Nanobody variants against a cyanobacterial PIN domain-containing protein

Target, a PIN domain-containing protein from Cyanophyceae: MIKAIIADTIPLYALVDSSDQYYGKARSELLKIQQLKIQVIIPYPIALECYSLVLYRLGNQNAHRFAQQIKDSAQLIQPTNEDYHLAWQKIKQYSDQKITLFDAVTATISQRLNYPVWTYDYHFDLMSIPIWRDS

Starting nanobody, numbered sequentially along the chain: QVQLVETGGGLVQAGGSLRLSCAASGNTFSDYDMGWFRQAPGKQRELVAAINIHEDTFYADSVKGRFTISRDNTKGSVYLQMNSLKPEDTAVYYCAAYELNLLKPQVHYWGRGTQVTVSS

Predicted complex (target, then binder):
Amino acid sequence: MIKAIIADTIPLYALVDSSDQYYGKARSELLKIQQLKIQVIIPYPIALECYSLVLYRLGNQNAHRFAQQIKDSAQLIQPTNEDYHLAWQKIKQYSDQKITLFDAVTATISQRLNYPVWTYDYHFDLMSIPIWRDS
Amino acid sequence: QVQLVETGGGLVQAGGSLRLSCAASGNTFSDYDMGWFRQAPGKQRELVAAINIHEDTFYADSVKGRFTISRDNTKGSVYLQMNSLKPEDTAVYYCAAYELNLLKPQVHYWGRGTQVTVSS
């Protein structure tokens, strides 16, 4: 039924940090995603953001392991120039919210590809972006 | 390096219970996430329940509320308590040691399997 999801940093980071409040939830959800054969698509800005967080919080060894898993993945995509243009428009549209450009470009890609976002961030609900949830 | 042996399978009437055990050998049991998979005749092998090294658990929708996975790292064992069994639960159940990976499922070791048959 659902063929792919667009991953946000929150669940991706939680997969590698055992002290993260979402560690168990993210790992359980990835098992379900794999059971359902859902493709995980990772926008490059999200991969870069998550790598930076892993590097600063968990150190070089963990960051390099994360990077290797991402580098070997066929699911990485680059946003288009139009994706970034529309992401800036989202920032302006929701100027009273703390929405990052990472969130905005992820939302734009979700709308363009018509796949839900894998996230625990309520800002995607505010932007009316479908969120994939294990139910 | 790790050998997995399942026990506890058998024939049970619908509504009954079984407890599967998986004994792991080798010096790295505590390094792996563990899972129970099942394969019914003519079907693909499917994940039933999983438990990571921190004891967080996952259950397939078809078994939530009826099955409970647990592990004992001291004994090197993983268990599946199966309650309220249905004929649809009939399958060969396999213990597995795996590593979670975004690229693809990474089952490193499979057990030999144990048959569970649920009669109506």
């Amino acid at each position: 039924m659902i063929k792919a999801i667009i991953a946000d940093t929150i669940p991706l980071y939680a997969l590698v940090d055992s002290s993260d409040q979402y560690y168990g939830k993210a790992r359980s959800e990835l098992l379900k995603i794999q059971q359902l054969k859902i493709q995980v698509i990772i926008p490059y800005p999200i991969a870069l953001e998550c790598y930076s967080l892993v590097l600063y919080r968990l150190g070089n060894q963990n960051a390099h392991r994360f990077a290797q898993q991402i580098k070997d993945s066929a699911q990485l995509i680059q946003p288009t120039n139009e994706d970034y243009h529309l992401a800036w428009q989202k920032i302006k549209q929701y100027s009273d919210q703390k929405i990052t450009l990472f969130d905005a470009v992820t939302a734009t890609i979700s709308q363009r590809l018509n796949y839900p976002v894998w996230t625990y961030d309520y800002h995607f609900d505010l932007m009316s972006i479908p969120i994939w949830r294990d139910s | 390096q790790v050998q997995l042996v399942e026990t506890g399978g058998g024939l049970v009437q619908a509504g009954g219970s079984l407890r599967l055990s998986c004994a792991a050998s080798g010096n790295t049991f505590s390094d792996y996430d563990m899972g129970w998979f099942r394969q019914a005749p003519g079907k693909q092998r499917e994940l039933v329940a999983a438990i990571n090294i921190h004891e967080d658990t996952f259950y397939a929708d078809s078994v939530k509320g009826r099955f409970t996975i647990s592990r004992d790292n001291t004994k090197g064992s993983v268990y599946l308590q199966m309650n309220s069994l249905k004929p649809e639960d009939t399958a060969v159940y396999y213990c597995a040691a795996y590593e979670l990976n975004l690229l693809k499922p990474q089952v490193h070791y499979w057990g030999r399997g144990t048959q569970v048959t649920v009669s109506s």

The structures here are models, and every effect on binding is a prediction drawn from them, not a measurement.

Variant 1. The binder is altered by D56T and L102D, and its predicted grip on the target loosens. In the starting design, CDR2 residue Asp56 rests against target Gly24, and CDR3 residue Leu102 against target Leu12, Leu30 and Ile70. The variant cannot be placed reliably. A carboxylate among those nonpolar side chains is plausibly costly, but the effects of the two mutations cannot be separated.

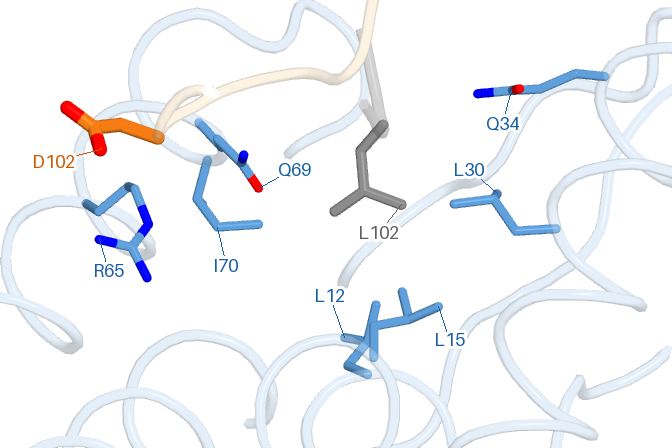
L102D laid onto the earlier pose near target Leu12, Leu30 and Ile70, with the old side chain gray, the new one orange and target residues blue. Throughout, dashed lines are the polar contacts of just the one model drawn; the discussion ignores those that don't recur across predictions.

Variant 2. D56Q, when placed in the baseline, shifts predicted binding unfavorably. The model no longer settles on a clear binding mode. Glutamine is longer than aspartate and may fit poorly where the binder approaches target Gly24, a helix residue with no side chain.

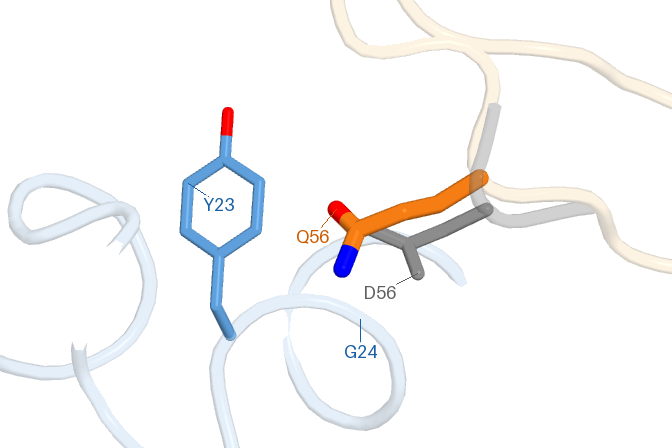
D56Q beside target Tyr23 and Gly24.

Variant 3. Flagging L100R: probably looser than the baseline. CDR3 residue Leu100 lies against target Arg27, Leu30 and Leu31, and with arginine the placement becomes uncertain. A positive charge would likely suit neither the leucines nor the neighboring Arg27.

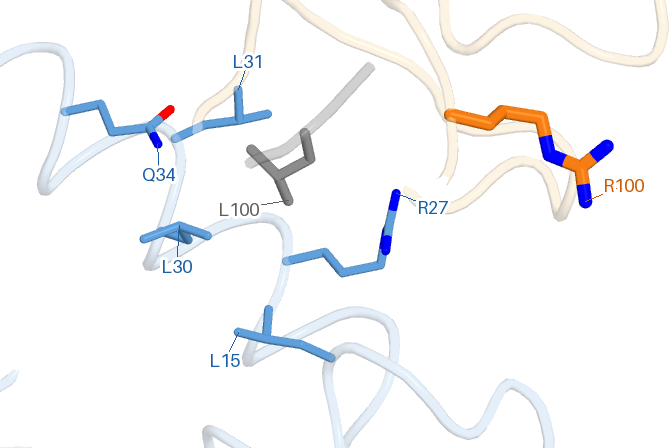
L100R laid onto the earlier pose near target Arg27, Leu30 and Leu31.

Variant 4. For I53L, the predicted consequence for complex formation is a gain. Neither isoleucine nor leucine at this CDR2 position touches the target consistently, and elsewhere binder Leu102 loses contact with target Leu12. The contacts do not explain the improvement. I53L joins the baseline.

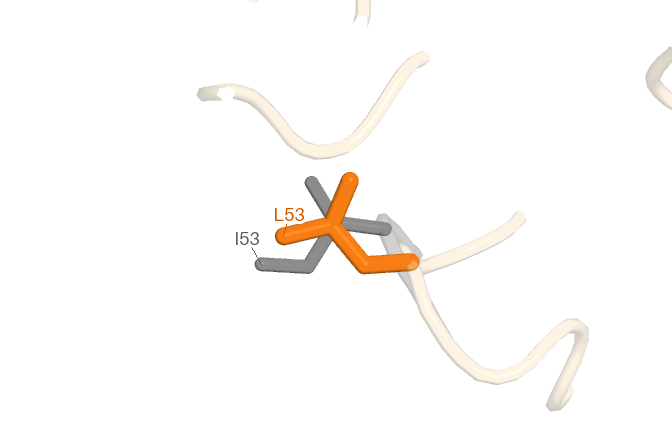
I53L, with no target residue close enough to be drawn.

Variant 5. The predicted binding outcome for F58Y, compared with the baseline, is a large loss. CDR2 residue Phe58 sits against target Leu31 and Lys32, whereas the tyrosine variant has no dependable pose. The added hydroxyl may be hard to accommodate in this version of the binder, though the cause is unclear.

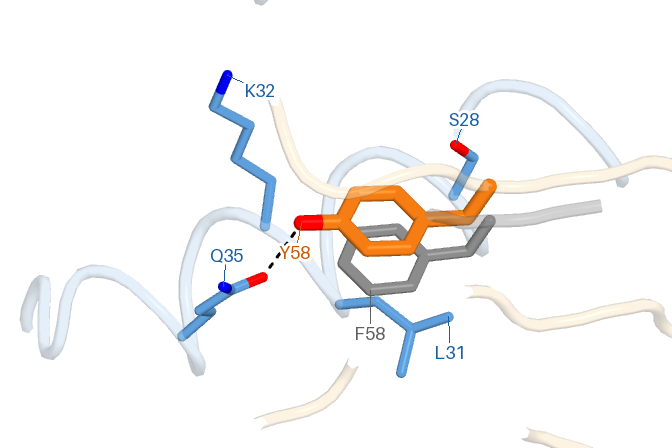
F58Y near target Ser28, Leu31, Lys32 and Gln35.

Variant 6. For A50M with L103Y, the computed call is much worse. In the baseline, Ala50 in CDR2 just grazes target Leu31, and Leu103 in CDR3 leans on target Ser73. The variant has no well-defined placement. Both replacements are larger, so crowding is possible at either site.

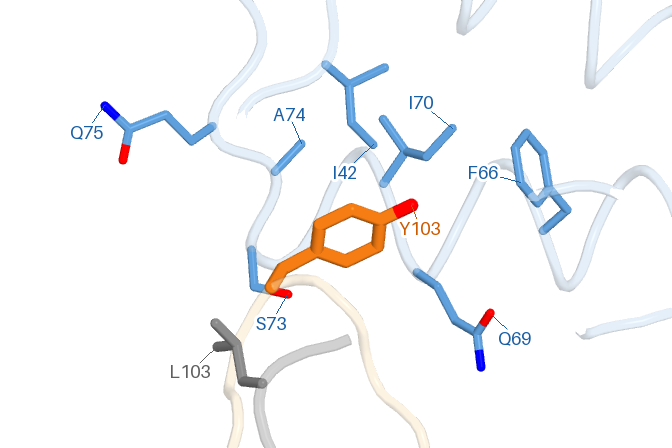
L103Y near target Phe66, Ile70, Ser73 and Ala74.

Variant 7. The binder is altered by F58S, and its modeled grip loosens sharply. The contact of Phe58 with target Leu31 and Lys32 gives way to an uncertain pose. Serine is probably too small and polar to cover the leucine and the hydrocarbon stem of the lysine as a ring does.

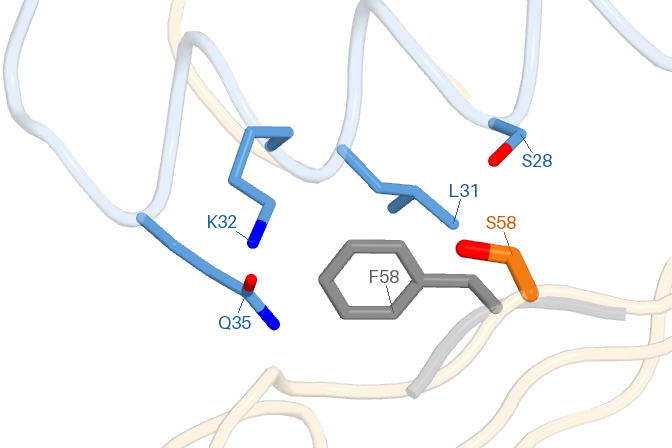
F58S near target Leu31 and Lys32.

Variant 8. L102P, placed in the baseline, shifts predicted binding very unfavorably. Binder Leu102 touches target Leu30 and Ile70, and its backbone hydrogen-bonds to target Gln34. With proline, no reliable complex emerges. Proline lacks an amide hydrogen and restricts the backbone, so the loss may reflect loop shape more than the missing leucine.

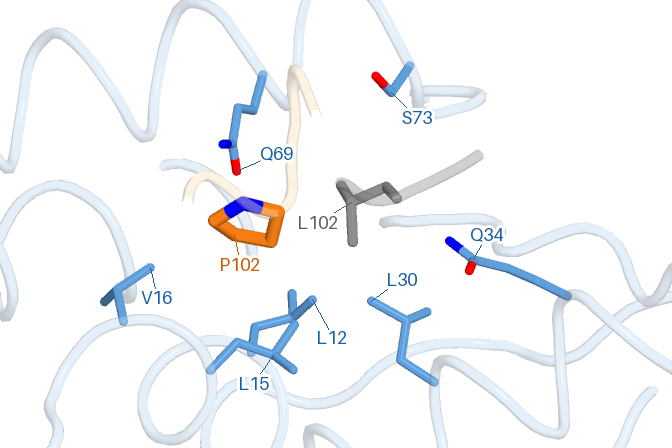
L102P laid onto the earlier pose near target Leu15, Leu30 and Gln34.

Variant 9. Flagging N52L: probably looser than the baseline. CDR2 residue Asn52 makes only glancing contact with target Tyr23, Gly24 and Arg27, yet leucine leaves the pose unresolved. A small polar amide may suit this spot better than a branched hydrocarbon.

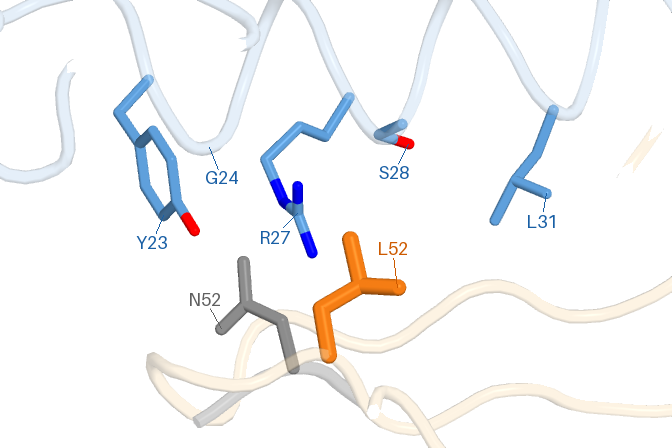
N52L near target Tyr23, Gly24 and Arg27.

Variant 10. For P105L, the modeled consequence for complex formation is a large gain. CDR3 residue Pro105 only brushes target Leu31 and Gln34, while leucine settles against Leu31. Binder Leu102 moves from target Leu30 to Leu15 and Phe66, and the backbone of framework Leu47 gains a hydrogen bond to target Gln35. The backbone bonds from binder Asn101 and Leu102 to Gln34 disappear. Better nonpolar packing and a less constrained loop probably outweigh those losses. P105L is carried forward.

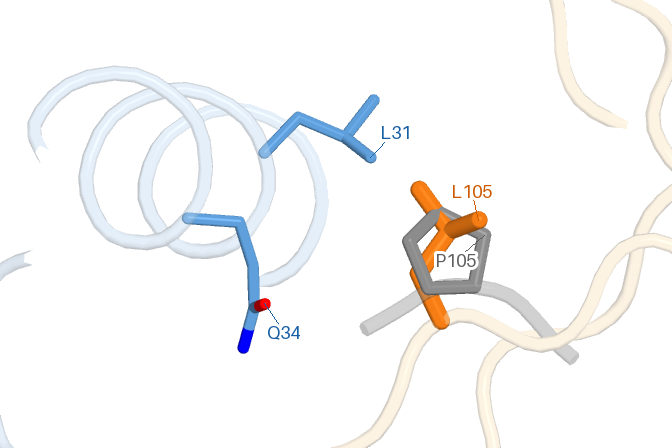
P105L beside target Leu31 and Gln34.

Variant 11. The computed binding outcome for Y98W, relative to the baseline, is a large loss. CDR3 residue Tyr98 is at the edge of contact with target Leu31, and tryptophan presses more fully against it. Binder Leu102 leaves target Phe66, Leu103 comes against target Ser73, and backbone bonding to target Gln34 passes from Leu103 to Asn101 and Leu105. The larger ring may buy its own contact at the expense of the loop's overall fit.

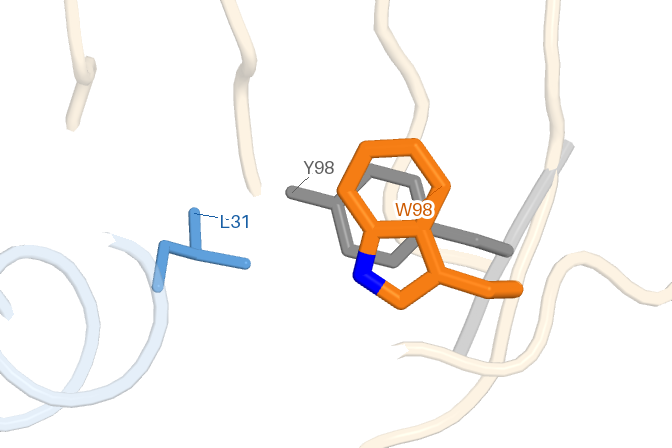
Y98W beside target Leu31.

Variant 12. For N52H with T57I, both in CDR2, the predicted call is worse. Asn52 skims target Tyr23, whereas histidine lies against target Arg27. Position 57 is only marginally in touch with target Ser28 as either threonine or isoleucine. These contacts give no clear reason for the decline, and neither mutation can be singled out.

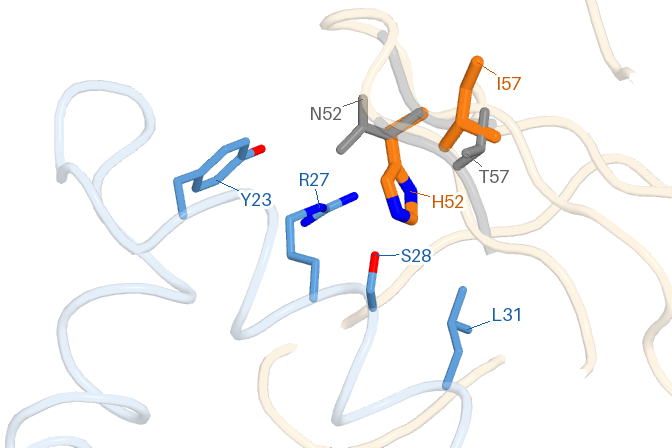
N52H and T57I near target Tyr23, Arg27 and Ser28.

Variant 13. The binder is altered by D33Y, and its expected grip weakens greatly. CDR1 residue Asp33 forms a salt bridge with target Arg27, and the tyrosine variant finds no stable placement. Trading the carboxylate for a bulky neutral ring probably removes an electrostatic anchor.

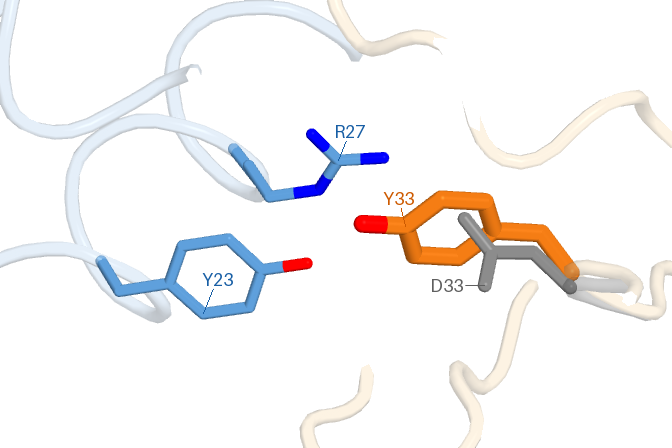
D33Y laid onto the earlier pose near target Tyr23 and Arg27.

Variant 14. D56V and F58Y, placed together in the baseline, shift predicted binding favorably. Val56 keeps the contact that aspartate made with target Gly24 and adds Tyr23, a reasonable partner for a compact nonpolar group. Tyr58 covers target Leu31 and Lys32 as phenylalanine did. Binder Asn52 gains a hydrogen bond to Tyr23, and Leu103 reaches target Leu30. F58Y fared badly alone in variant 5, so its effect appears to depend on context, perhaps on Val56 or Leu105. Neither mutation is isolated here, and both enter the baseline.

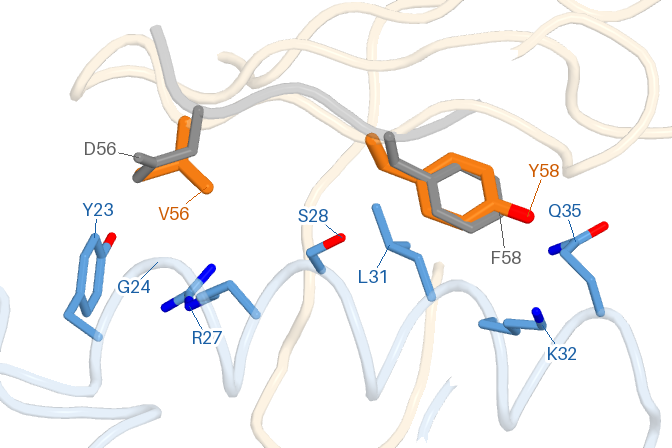
D56V and F58Y near target Tyr23, Gly24, Leu31 and Lys32.

Variant 15. Flagging Y58W: probably much looser than the baseline. Tryptophan retains target Leu31 but exchanges Lys32 for Ser28 and Gln35. Binder Leu47 loses target Leu31 and Leu103 loses target Leu30, while the backbones of Leu100 and Leu102 gain hydrogen bonds to target Arg27 and Gln69, respectively. The wider ring seems to disturb nonpolar packing that the new bonds cannot replace.

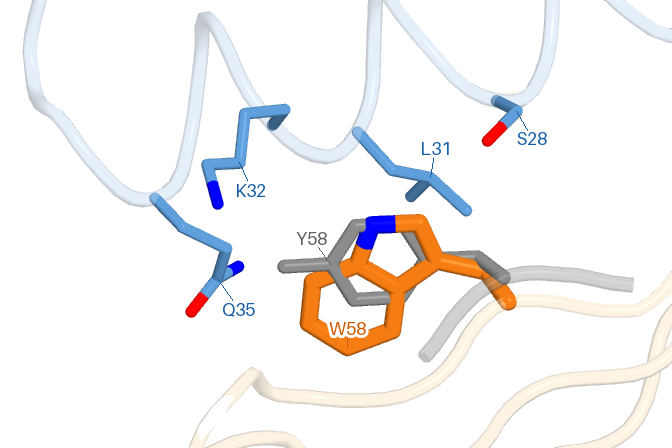
Y58W near target Ser28, Leu31, Lys32 and Gln35.

Variant 16. For K104R, the predicted consequence for complex formation is no real difference. Both side chains at this CDR3 position lie against target Ser73, and arginine adds a hydrogen bond to the backbone of target Asp72. That bond may offer little over bonding to water. The baseline keeps Lys104.

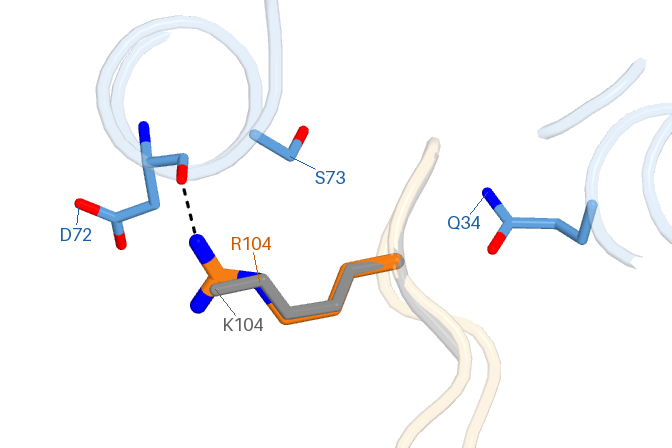
K104R near target Asp72 and Ser73.

Variant 17. The modeled binding outcome for L102G, set against the baseline, is a gain. Leu102 contacts target Leu15, Phe66, Gln69 and Ile70, while glycine only grazes Leu30, Gln69 and Ser73. The backbone of binder Leu103 gains a hydrogen bond to Ser73. Glycine's flexibility may let the loop seat better despite the lost packing, which would also fit the poor result with rigid proline. L102G is kept.

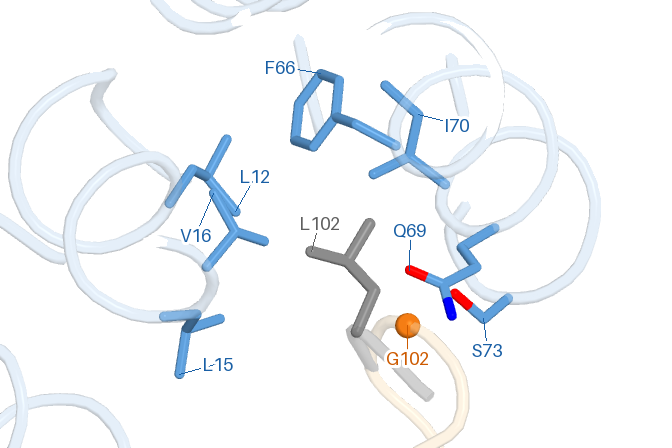
L102G near target Leu15, Phe66, Gln69, Ile70 and Ser73.

Variant 18. For V56F, the computed call is much worse. Val56 touches target Tyr23 and Gly24, whereas phenylalanine shifts to Gly24 and Lys25. Binder Asn52 trades its hydrogen bond to Tyr23 for one to the Gly24 backbone, and His54 loses target Ser18. The ring probably pushes CDR2 out of position. A new backbone bond from binder Thr57 to target Ser28 does not compensate, nor does the separation of binder Asp61 from the like-charged target Asp134.

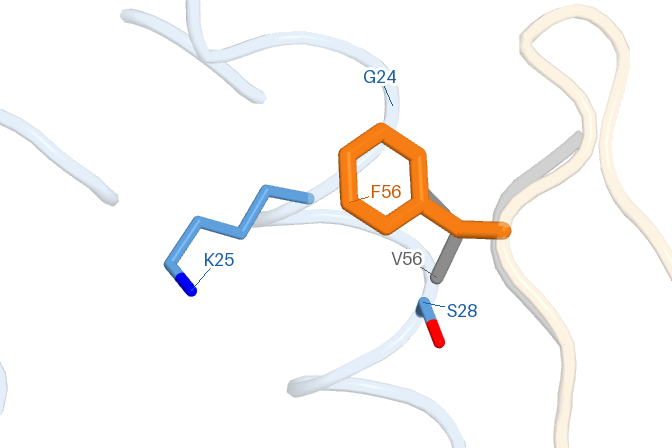
V56F near target Gly24, Lys25 and Ser28, with the old binder laid onto the new pose.

The best design is variant 17, which carries I53L, D56V, F58Y, L102G and P105L. It has a confidently modeled interface and is predicted to bind much better than the starting nanobody.

Final sequence: QVQLVETGGGLVQAGGSLRLSCAASGNTFSDYDMGWFRQAPGKQRELVAAINLHEVTYYADSVKGRFTISRDNTKGSVYLQMNSLKPEDTAVYYCAAYELNGLKLQVHYWGRGTQVTVSS

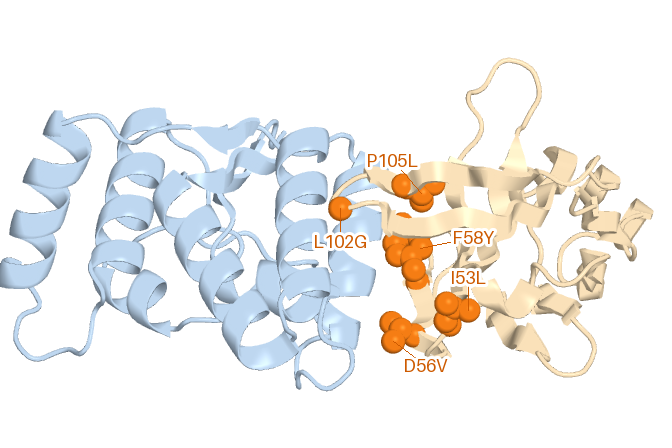
The whole final complex, with the target pale blue, the binder pale orange and side chains that differ from the start as orange spheres.

The predictions favor a binder that covers the target's helical surface from Tyr23 to Gln35. Target Leu30 and Leu31 form its nonpolar center, met by binder leucines at 47, 100, 103 and 105 and by tyrosines at 58 and 98. Position 58 suits a single aromatic ring, with tyrosine tolerated only in the later background. Acidic binder residues flank this center, with Asp33 pairing with target Arg27 and Asp61 with Lys32, although Asp61 also sits near target Asp134.

Near target Tyr23 and Gly24, the models favor compact side chains: asparagine at binder position 52 for hydrogen bonding and, in the company of Tyr58, valine at 56. Leucine is preferred at 53 for reasons the contacts do not reveal. In CDR3, glycine at 102 and leucine at 105 accompany backbone hydrogen bonds to target Gln34 and Ser73, while 104 accepts lysine or arginine.

The predictions argue against tryptophan at 58 or 98, serine at 58, phenylalanine or glutamine at 56, leucine at 52, arginine at 100, proline at 102 or 105, and tyrosine in place of Asp33. Added bulk helps in these models only where the neighboring loops can still seat well.